We start with a minibinder of 69 residues, modelled against the quinol monooxygenase YgiN from Chloroflexota. It lays two helices across a patch of helix, strand and loop, with its first helix supplying most of the contacts. The structures here are computed, and every shift in binding is a prediction, with no measurement behind it.

The target sequence, possibly one domain of the protein: METHVIIGFKIKPDQVDKFTTHIKKIIPDTRSFEGCIDVGFYFNSDDENDLVVFESWESRAHYEKYFAWRTETGALGAIASYLDDEPSIRYLTKSDI

The starting binder: QANLSGLSREEREELRELEREFRIEMSFMRQPLESMLKSKERNESLIRRTRRLMRRAVRDYRRRKRRFQ

Modelled complex:
């Protein structure tokens, strides 16, 4: 079953460009990772420091492998310095609504 | 928490930032871990790996915090 992940980032006021530059460097590895279907980035129109990432994966297991790999390689620590608060993460499946 | 006695204003700010970064990093690992633990088909090796990585982050935080003690 496909899994969707919504991640909300609250970026420090003066770090948006640096964060974006960092994400651009690492995101190709996300998009080519086994089971990644799509990754989209959406800034809040009313708050430029509020970024939402919408990811689609072939399964929860594919996403979990990817996440473990990012954690092991230190990517989470690297991005924490750009953030003003804890990220929000939600794991979703598509509804028939 | 670190002992704030004898710290400069700059050192207090550095310590607060270190603690913020640690809280954020830990939340980034804790949220997926909680999700993995709720799964009906738990991936035990991924759970163990995630817990090990969280312990590593705690050790790194403790090492960096020693400067303020």
């Amino acid at each position: 079953m496909e899994t969707h992940v919504i991640i909300g980032f609250k970026i420090k006021p003066d770090q948006v460009d640096k964060f974006t530059t960092h994400i651009k460097k690492i995101i190709p590895d996300t998009r080519s990772f086994e089971g990644c279907i799509d990754v989209g980035f959406y800034f809040n129109s009313d708050d430029e420091n509020d970024l939402v990432v919408f990811e689609s994966w072939e399964s929860r297991a594919h996403y979990e492998k990817y996440f473990a790999w990012r954690t092991e390689t230190g990517a989470l620590g690297a991005i924490a310095s750009y953030l003003d608060d804890e990220p929000s993460i939600r794991y979703l499946t598509k509804s028939d609504i | 928490q670190a002992n704030l006695s004898g710290l400069s204003r700059e050192e207090r700010e550095e310590l607060r930032e270190l603690e913020r970064e640690f809280r954020i990093e830990m939340s980034f690992m804790r949220q997926p871990l909680e999700s993995m633990l709720k799964s009906k088909e738990r991936n035990e090796s991924l759970i163990r790996r995630t817990r090990r990585l969280m312990r590593r982050a705690v050790r790194d935080y403790r090492r960096r915090k020693r400067r303020f003690q």

In the middle of the binder's first helix, Phe28 sits among the target's hydrophobic Phe9, Leu76, Ile79, Pro87 and Ile89. Toward one end, binder Glu17 and Arg20 form salt bridges with target Lys12 and Asp84; toward the other, binder Ser35 hydrogen-bonds to target Arg60. The second helix brings Leu46, Arg49 and Leu53 against the target helix that carries Glu64, Ala68, Thr71 and Glu72. Each candidate mutates the binder and is compared with the baseline, the best design up to that point.

We begin with Glu21→His/Leu53→Ala, which is predicted to strengthen binding. Glu21 only rested against target Ser81. Histidine hydrogen-bonds to that serine and to the backbone of Gly77, and lies against Ala80, so a polar ring seems to suit this surface of small residues. On the second helix, Ala53 keeps target Thr71 but lets go of Glu72. We cannot divide the credit, and both mutations enter the baseline.

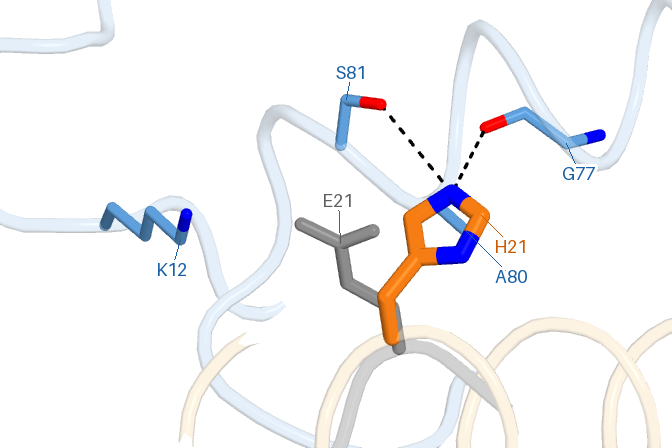
Glu21→His beside target Gly77, Ala80 and Ser81, with the old side chain gray, the new one orange and the target blue, as in all the close-ups. In every panel, a dashed line is a polar contact in that particular model; the text counts only contacts that most of the models share.

With His21→Ala/Phe28→Trp, predicted binding is about the same. Alanine gives up the histidine's hydrogen bonds, and binder Arg23 loses its salt bridges to target Asp85 and Glu86. Tryptophan occupies much the same hydrophobic pocket as phenylalanine, including target Phe67 but no longer Ile89. A gain from the larger ring could be offsetting a loss at position 21, though the pair cannot establish that. The baseline stays.

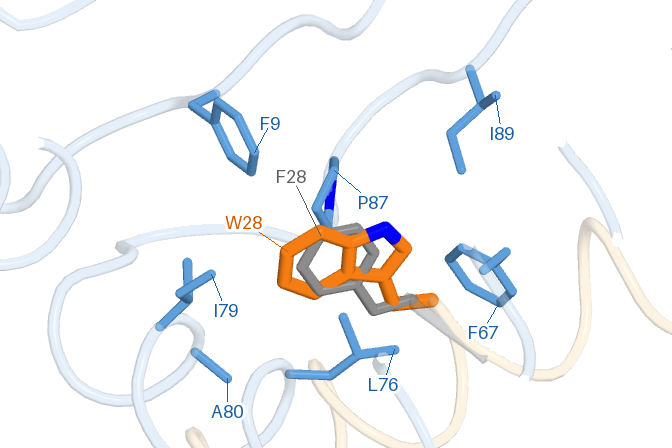
Phe28→Trp among target Phe9, Phe67, Leu76, Ile79, Pro87 and Ile89.

Glu25→Ala also leaves predicted binding essentially unchanged. The glutamate leaned on target Gly77 without a charged partner, and alanine just grazes the surface. Even with the bond from binder His21 to target Ser81 gone, little seems to depend on this side chain. We keep Glu25.

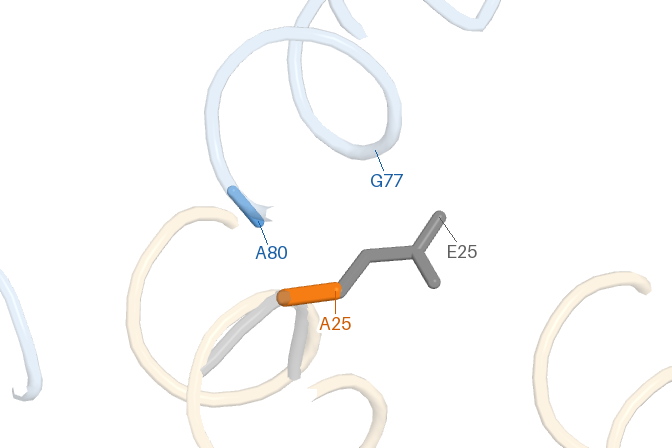
Glu25→Ala next to target Gly77 and Ala80.

His21→Tyr/Met29→Lys is predicted to bind more weakly and is set aside. Tyrosine retains the hydrogen bond to target Gly77 but not the one to Ser81, although that same bond just vanished at no evident cost. Lysine meets target Thr71 as methionine did. Bringing a charge near the hydrophobic patch may be unfavorable, but the contacts do not settle the cause.

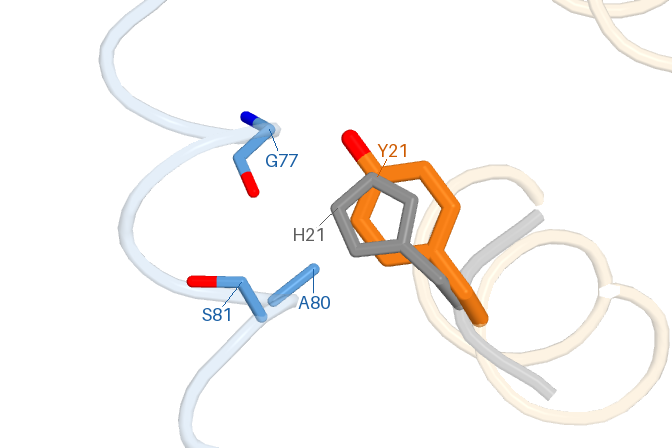
His21→Tyr with target Gly77, Ala80 and Ser81.

For Gln31→Leu/Ser35→Trp, the prediction hardly moves. Leucine still touches target Ile89 but cannot reproduce glutamine's hydrogen bonds to the backbone of Pro87 and Ile89. Tryptophan trades serine's side-chain bond to target Arg60 for broader contact, reaching Thr3 and Tyr63. Added surface may be compensating for lost polar bonds; neither mutation is kept.

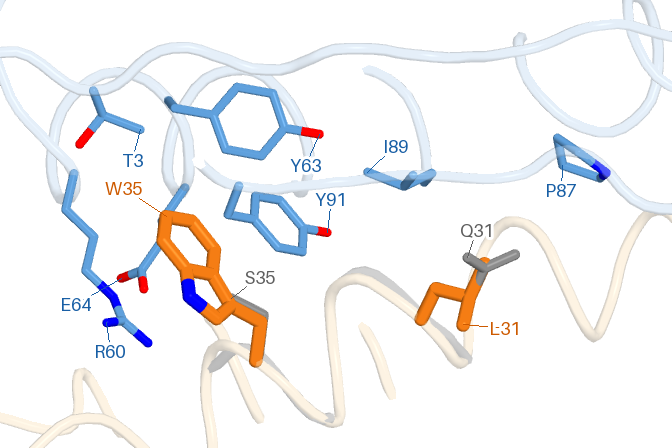
Gln31→Leu/Ser35→Trp near target Arg60, Tyr63, Pro87, Ile89 and Tyr91.

At the charged end of the site, Glu17→Leu/Arg20→Met is predicted to weaken binding. Leucine removes the salt bridge to target Lys12. In the baseline, Arg20 sits near that same lysine, so methionine relieves a like-charge approach, yet neither new side chain finds much to hold. The lost bridge is a plausible cause, and we retain the charged residues.

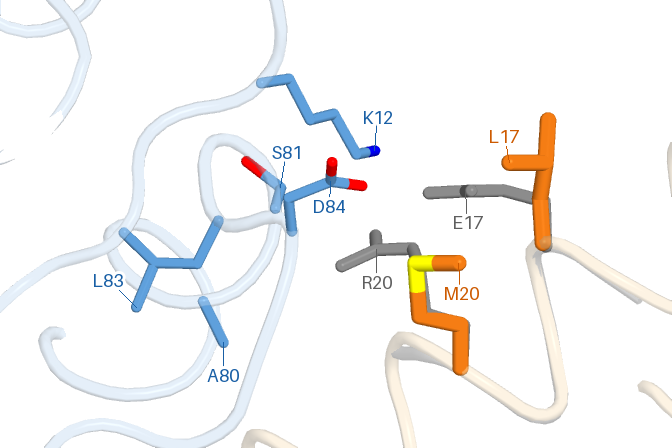
Glu17→Leu/Arg20→Met around target Lys12, Leu83 and Asp84.

Next is His21→Val/Ile24→Tyr, where the model again expects weaker binding. Valine touches target Ala80 and Ser81 but offers no side-chain hydrogen bond. Tyrosine bonds to the backbone of target Asp84 while leaving Ala80, and binder Arg23 loses its bridges to the acidic loop. The new bond apparently cannot repay those losses, so the baseline stands.

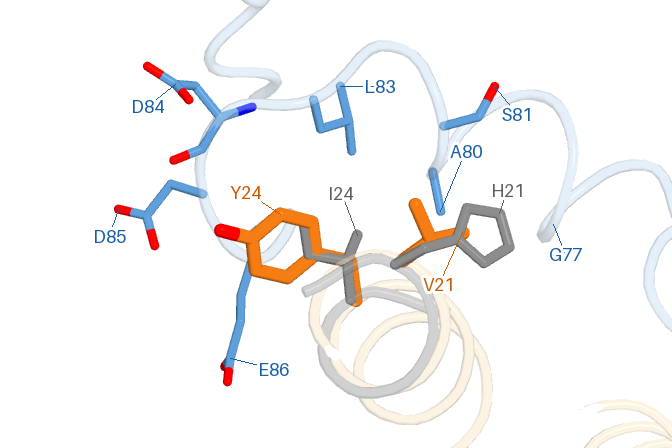
His21→Val/Ile24→Tyr along target Gly77, Ala80, Ser81 and the loop from Leu83 to Glu86.

Ile24→Val/Phe28→Thr is predicted to weaken binding as well, and is dropped. Valine preserves most of isoleucine's contacts, missing only target Glu86. Threonine, however, reaches just Pro87 in the pocket that phenylalanine filled. Although two residues shrink together, the vacated hydrophobic space is the likelier explanation.

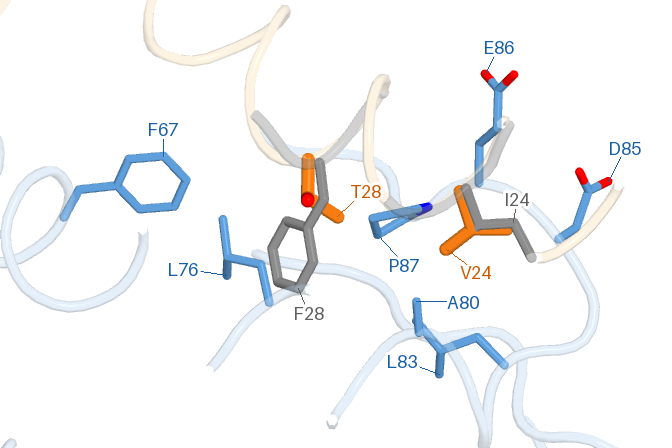
Ile24→Val/Phe28→Thr with target Phe67, Leu76, Ala80, Leu83 and Pro87.

Gln31→Glu/Ala53→Glu makes no appreciable difference to predicted binding. Glutamate at 31 lacks the amide donor and loses the bonds to the target backbone, while glutamate at 53 lies against target Thr71 and Glu72. Twice now those Gln31 bonds have gone without a net penalty, suggesting they are dispensable. The baseline is unchanged.

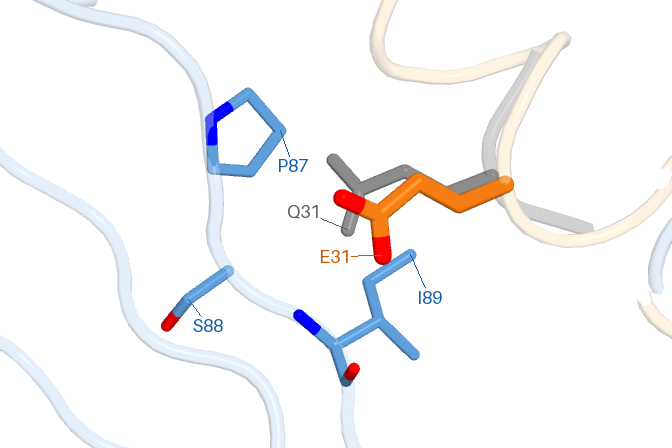
Gln31→Glu beside target Pro87, Ser88 and Ile89.

His21→Ala/Arg49→Phe comes out with weaker predicted binding. Alanine again removes the histidine's hydrogen bonds. Phenylalanine spreads over target Ala68, Thr71 and Glu72 but cannot form arginine's salt bridge to that glutamate, and several neighboring contacts slip, including binder Phe28 with target Phe67. Either mutation could be responsible, and we take neither.

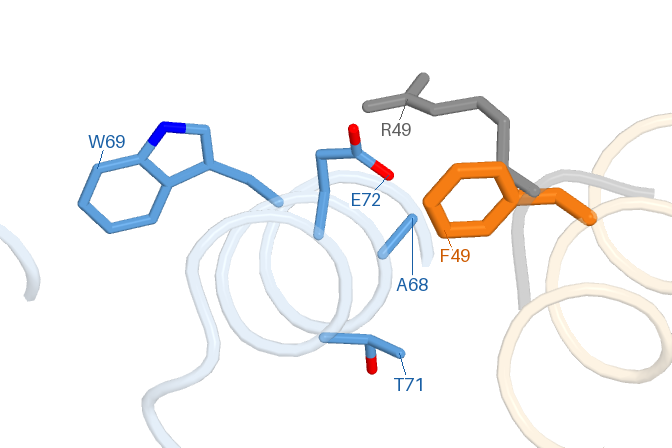
Arg49→Phe facing target Ala68, Trp69, Thr71 and Glu72.

Now Leu46→Phe, on its own, is predicted to bind more tightly. Leucine lay across target Glu64, Lys65 and Ala68; phenylalanine keeps Glu64 and reaches Phe67, an aromatic partner that probably suits it better. Around it, binder Asn43 gains a hydrogen bond to target Glu64 and binder Arg49 settles against target Ala68, while Ser35 loses its backbone bond to target Arg60. Phe46 joins the baseline.

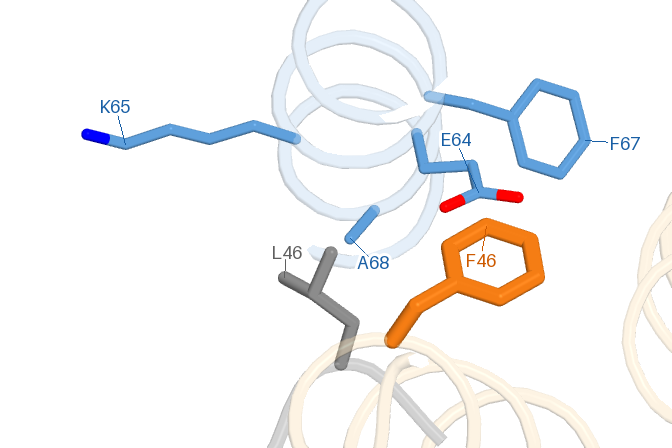
Leu46→Phe with target Glu64, Lys65, Phe67 and Ala68.

Against this baseline, Arg49→Tyr is predicted to weaken binding. Tyrosine keeps target Ala68 but loses the salt bridge to Glu72, and binder Met29 and Ala53 both come away from target Thr71. Binder Arg56 picks up a bridge to Glu72, apparently without making up the difference. This single mutation argues for keeping arginine, and we do.

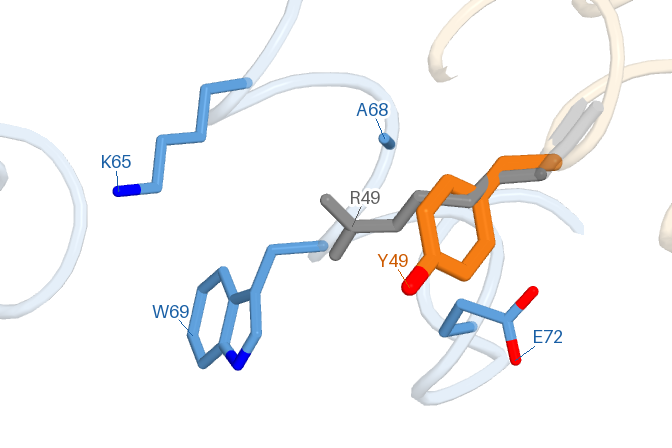
Arg49→Tyr near target Lys65, Ala68, Trp69 and Glu72.

Glu17→Asn/Met29→Ala is also expected to bind more weakly. The shorter, neutral asparagine has no lasting contact in place of the bridge to target Lys12. Alanine withdraws from target Thr71 and only brushes Phe67 and Leu76. Both losses could matter, and neither mutation goes forward.

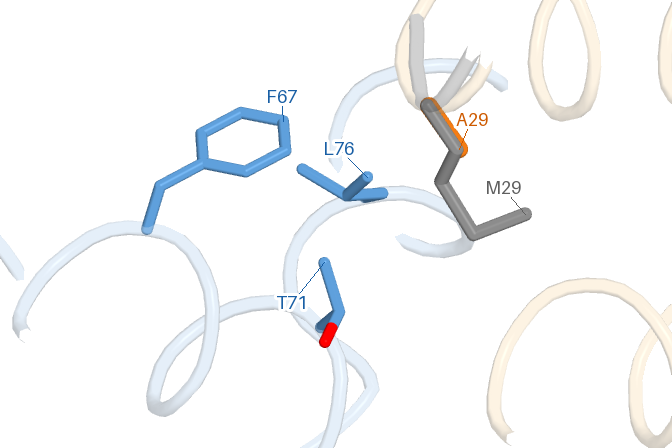
Met29→Ala with target Phe67, Thr71 and Leu76.

With Met29→Ala/Phe46→Leu, predicted binding weakens again. Alanine leaves target Thr71, while leucine abandons Phe67 and the contacts gained by binder Asn43 and Arg49 disappear. Undoing a favorable mutation could account for this by itself, so we learn little about methionine. The baseline holds.

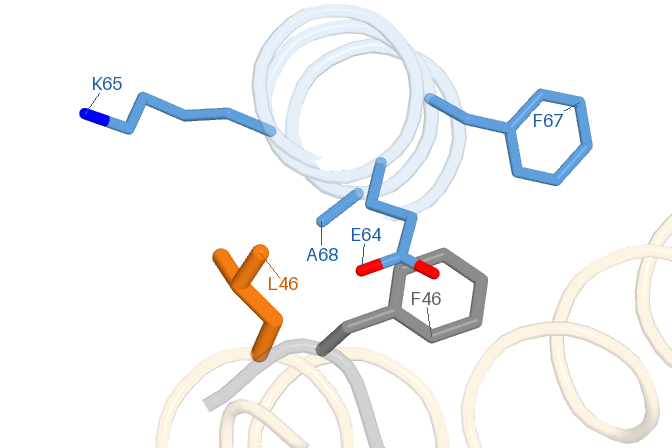
Phe46→Leu against target Glu64, Lys65, Phe67 and Ala68.

Thr50→Gln is roughly neutral for predicted binding. Threonine made no consistent contact, whereas the longer glutamine reaches target Phe67 and hydrogen-bonds to Thr71. Binder Arg20 also gains bonds to the backbone of target Ala80 and Leu83. The contacts do not explain why all this brings no benefit, and we stay with Thr50.

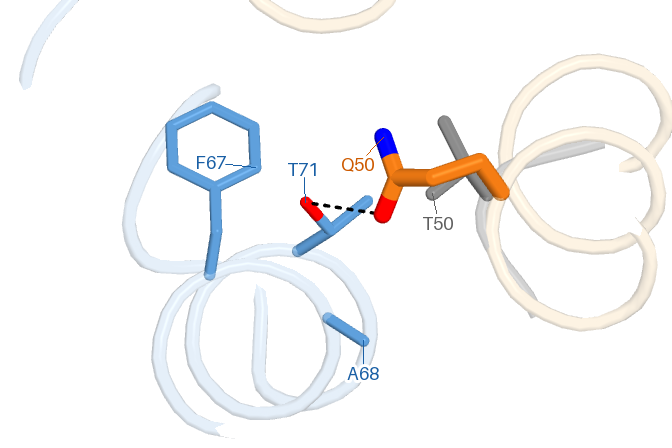
Thr50→Gln beside target Phe67, Ala68 and Thr71.

His21→Ala/Phe46→Leu is predicted to bind much more weakly and is discarded. The binder loses both the histidine's hydrogen bonds around target Gly77 and Ser81 and the aromatic contact with target Phe67. The drop is larger than when Leu46 accompanied Ala29, suggesting that His21 contributes more than Met29 in this setting.

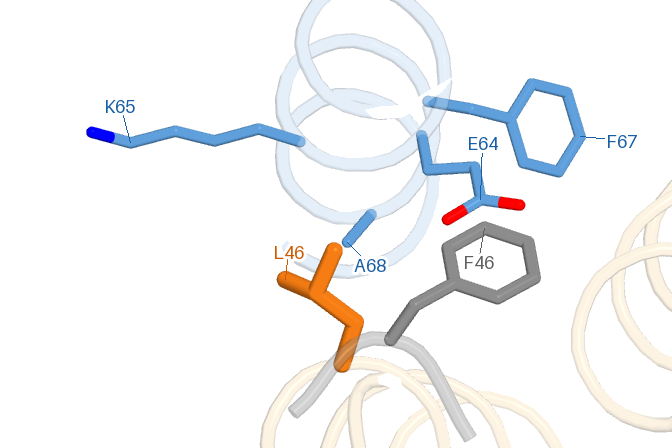
Phe46→Leu among target Glu64, Lys65, Phe67 and Ala68.

Then comes Phe28→Trp/Met36→Arg, which is predicted to strengthen binding. Tryptophan again fills the hydrophobic pocket without touching target Ile89, this time with His21 in place. Methionine merely lay against target Glu64; arginine adds a salt bridge to it, despite approaching the positive Arg60. The bridge, the larger ring or both may help, and the two mutations become part of the baseline.

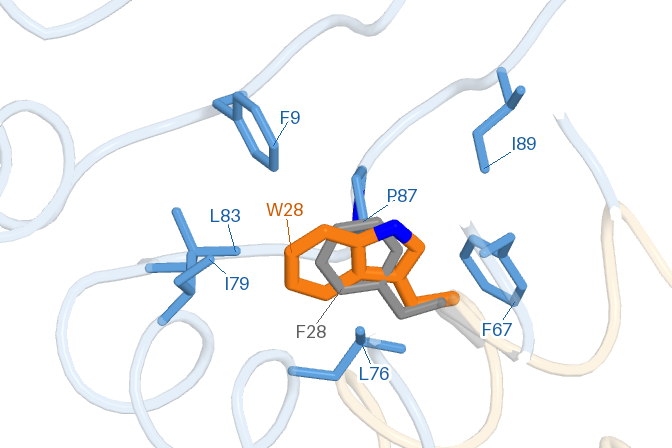
Phe28→Trp surrounded by target Phe9, Phe67, Leu76, Ile79, Leu83, Pro87 and Ile89.

Ser35→Gly/Arg49→Glu is predicted to weaken binding. Glycine gives up the hydrogen bond to target Arg60 and the contact with Tyr91, and may make the helix less stable. Glutamate replaces the bridge to target Glu72 with a charge of the same sign. Some hydrophobic contacts appear elsewhere, but they seem insufficient, and the baseline stays.

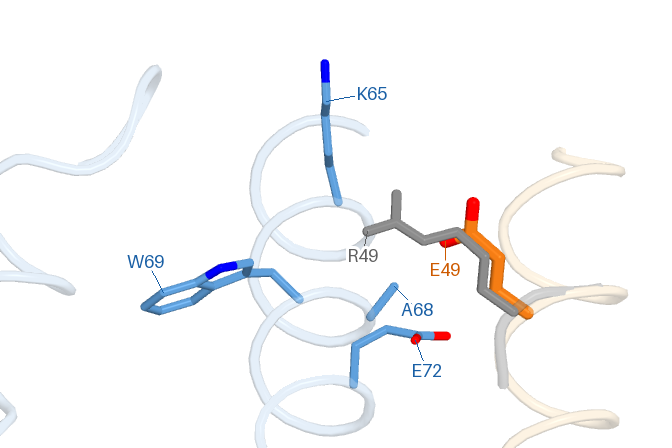
Arg49→Glu with target Lys65, Ala68, Trp69 and Glu72.

Phe46→His is predicted to bind far more weakly, so we keep phenylalanine. Histidine still touches target Glu64 but loses Phe67, and binder Gln31 drops its bond to the backbone of target Pro87. A smaller, polar ring appears to be a poor substitute here. Leucine also missed Phe67, which supports the inference that reaching that ring matters.

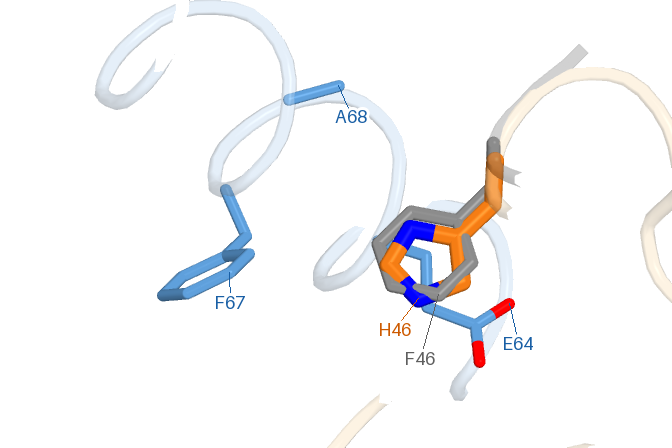
Phe46→His next to target Glu64, Phe67 and Ala68.

The best design overall therefore carries Glu21→His/Phe28→Trp/Met36→Arg/Leu46→Phe/Leu53→Ala. It is predicted to bind much more tightly than the starting design, with a confidently modelled interface.

Its sequence: QANLSGLSREEREELRELERHFRIEMSWMRQPLESRLKSKERNESFIRRTRRAMRRAVRDYRRRKRRFQ

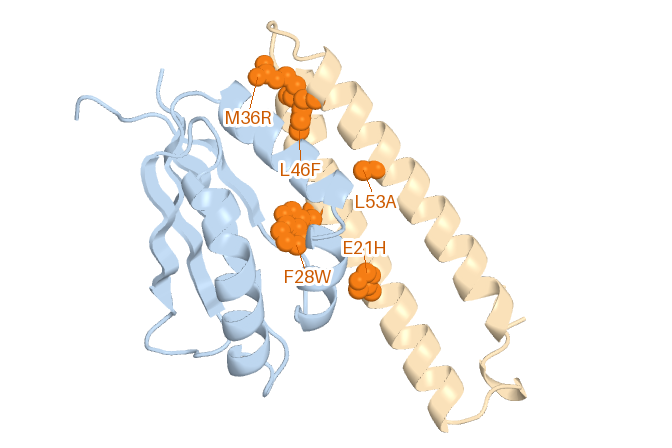
The whole final complex, with the target pale blue, the binder pale orange and the side chains that differ from the start as orange spheres.

So what does this target want? The predictions favor a hydrophobic center built from both binder helices: a large aromatic at 28, phenylalanine or tryptophan, in the pocket around target Phe9, Leu76 and Ile79, and phenylalanine at 46 against target Phe67. Beside that center they favor histidine at 21, hydrogen-bonded to the backbone of target Gly77, with isoleucine at 24 and methionine at 29 worth retaining, though these three were only changed in pairs.

Around the rim, the predictions favor complementary charges: binder Glu17 for target Lys12, Arg36 for target Glu64 and Arg49 for target Glu72, the last with the most direct support. Binder positions 25, 31, 50 and 53 look more tolerant. What they suggest avoiding is a small polar residue at 28, leucine or histidine at 46, and giving up the salt bridges at 17 and 49 for uncharged side chains or, at 49, the opposite charge.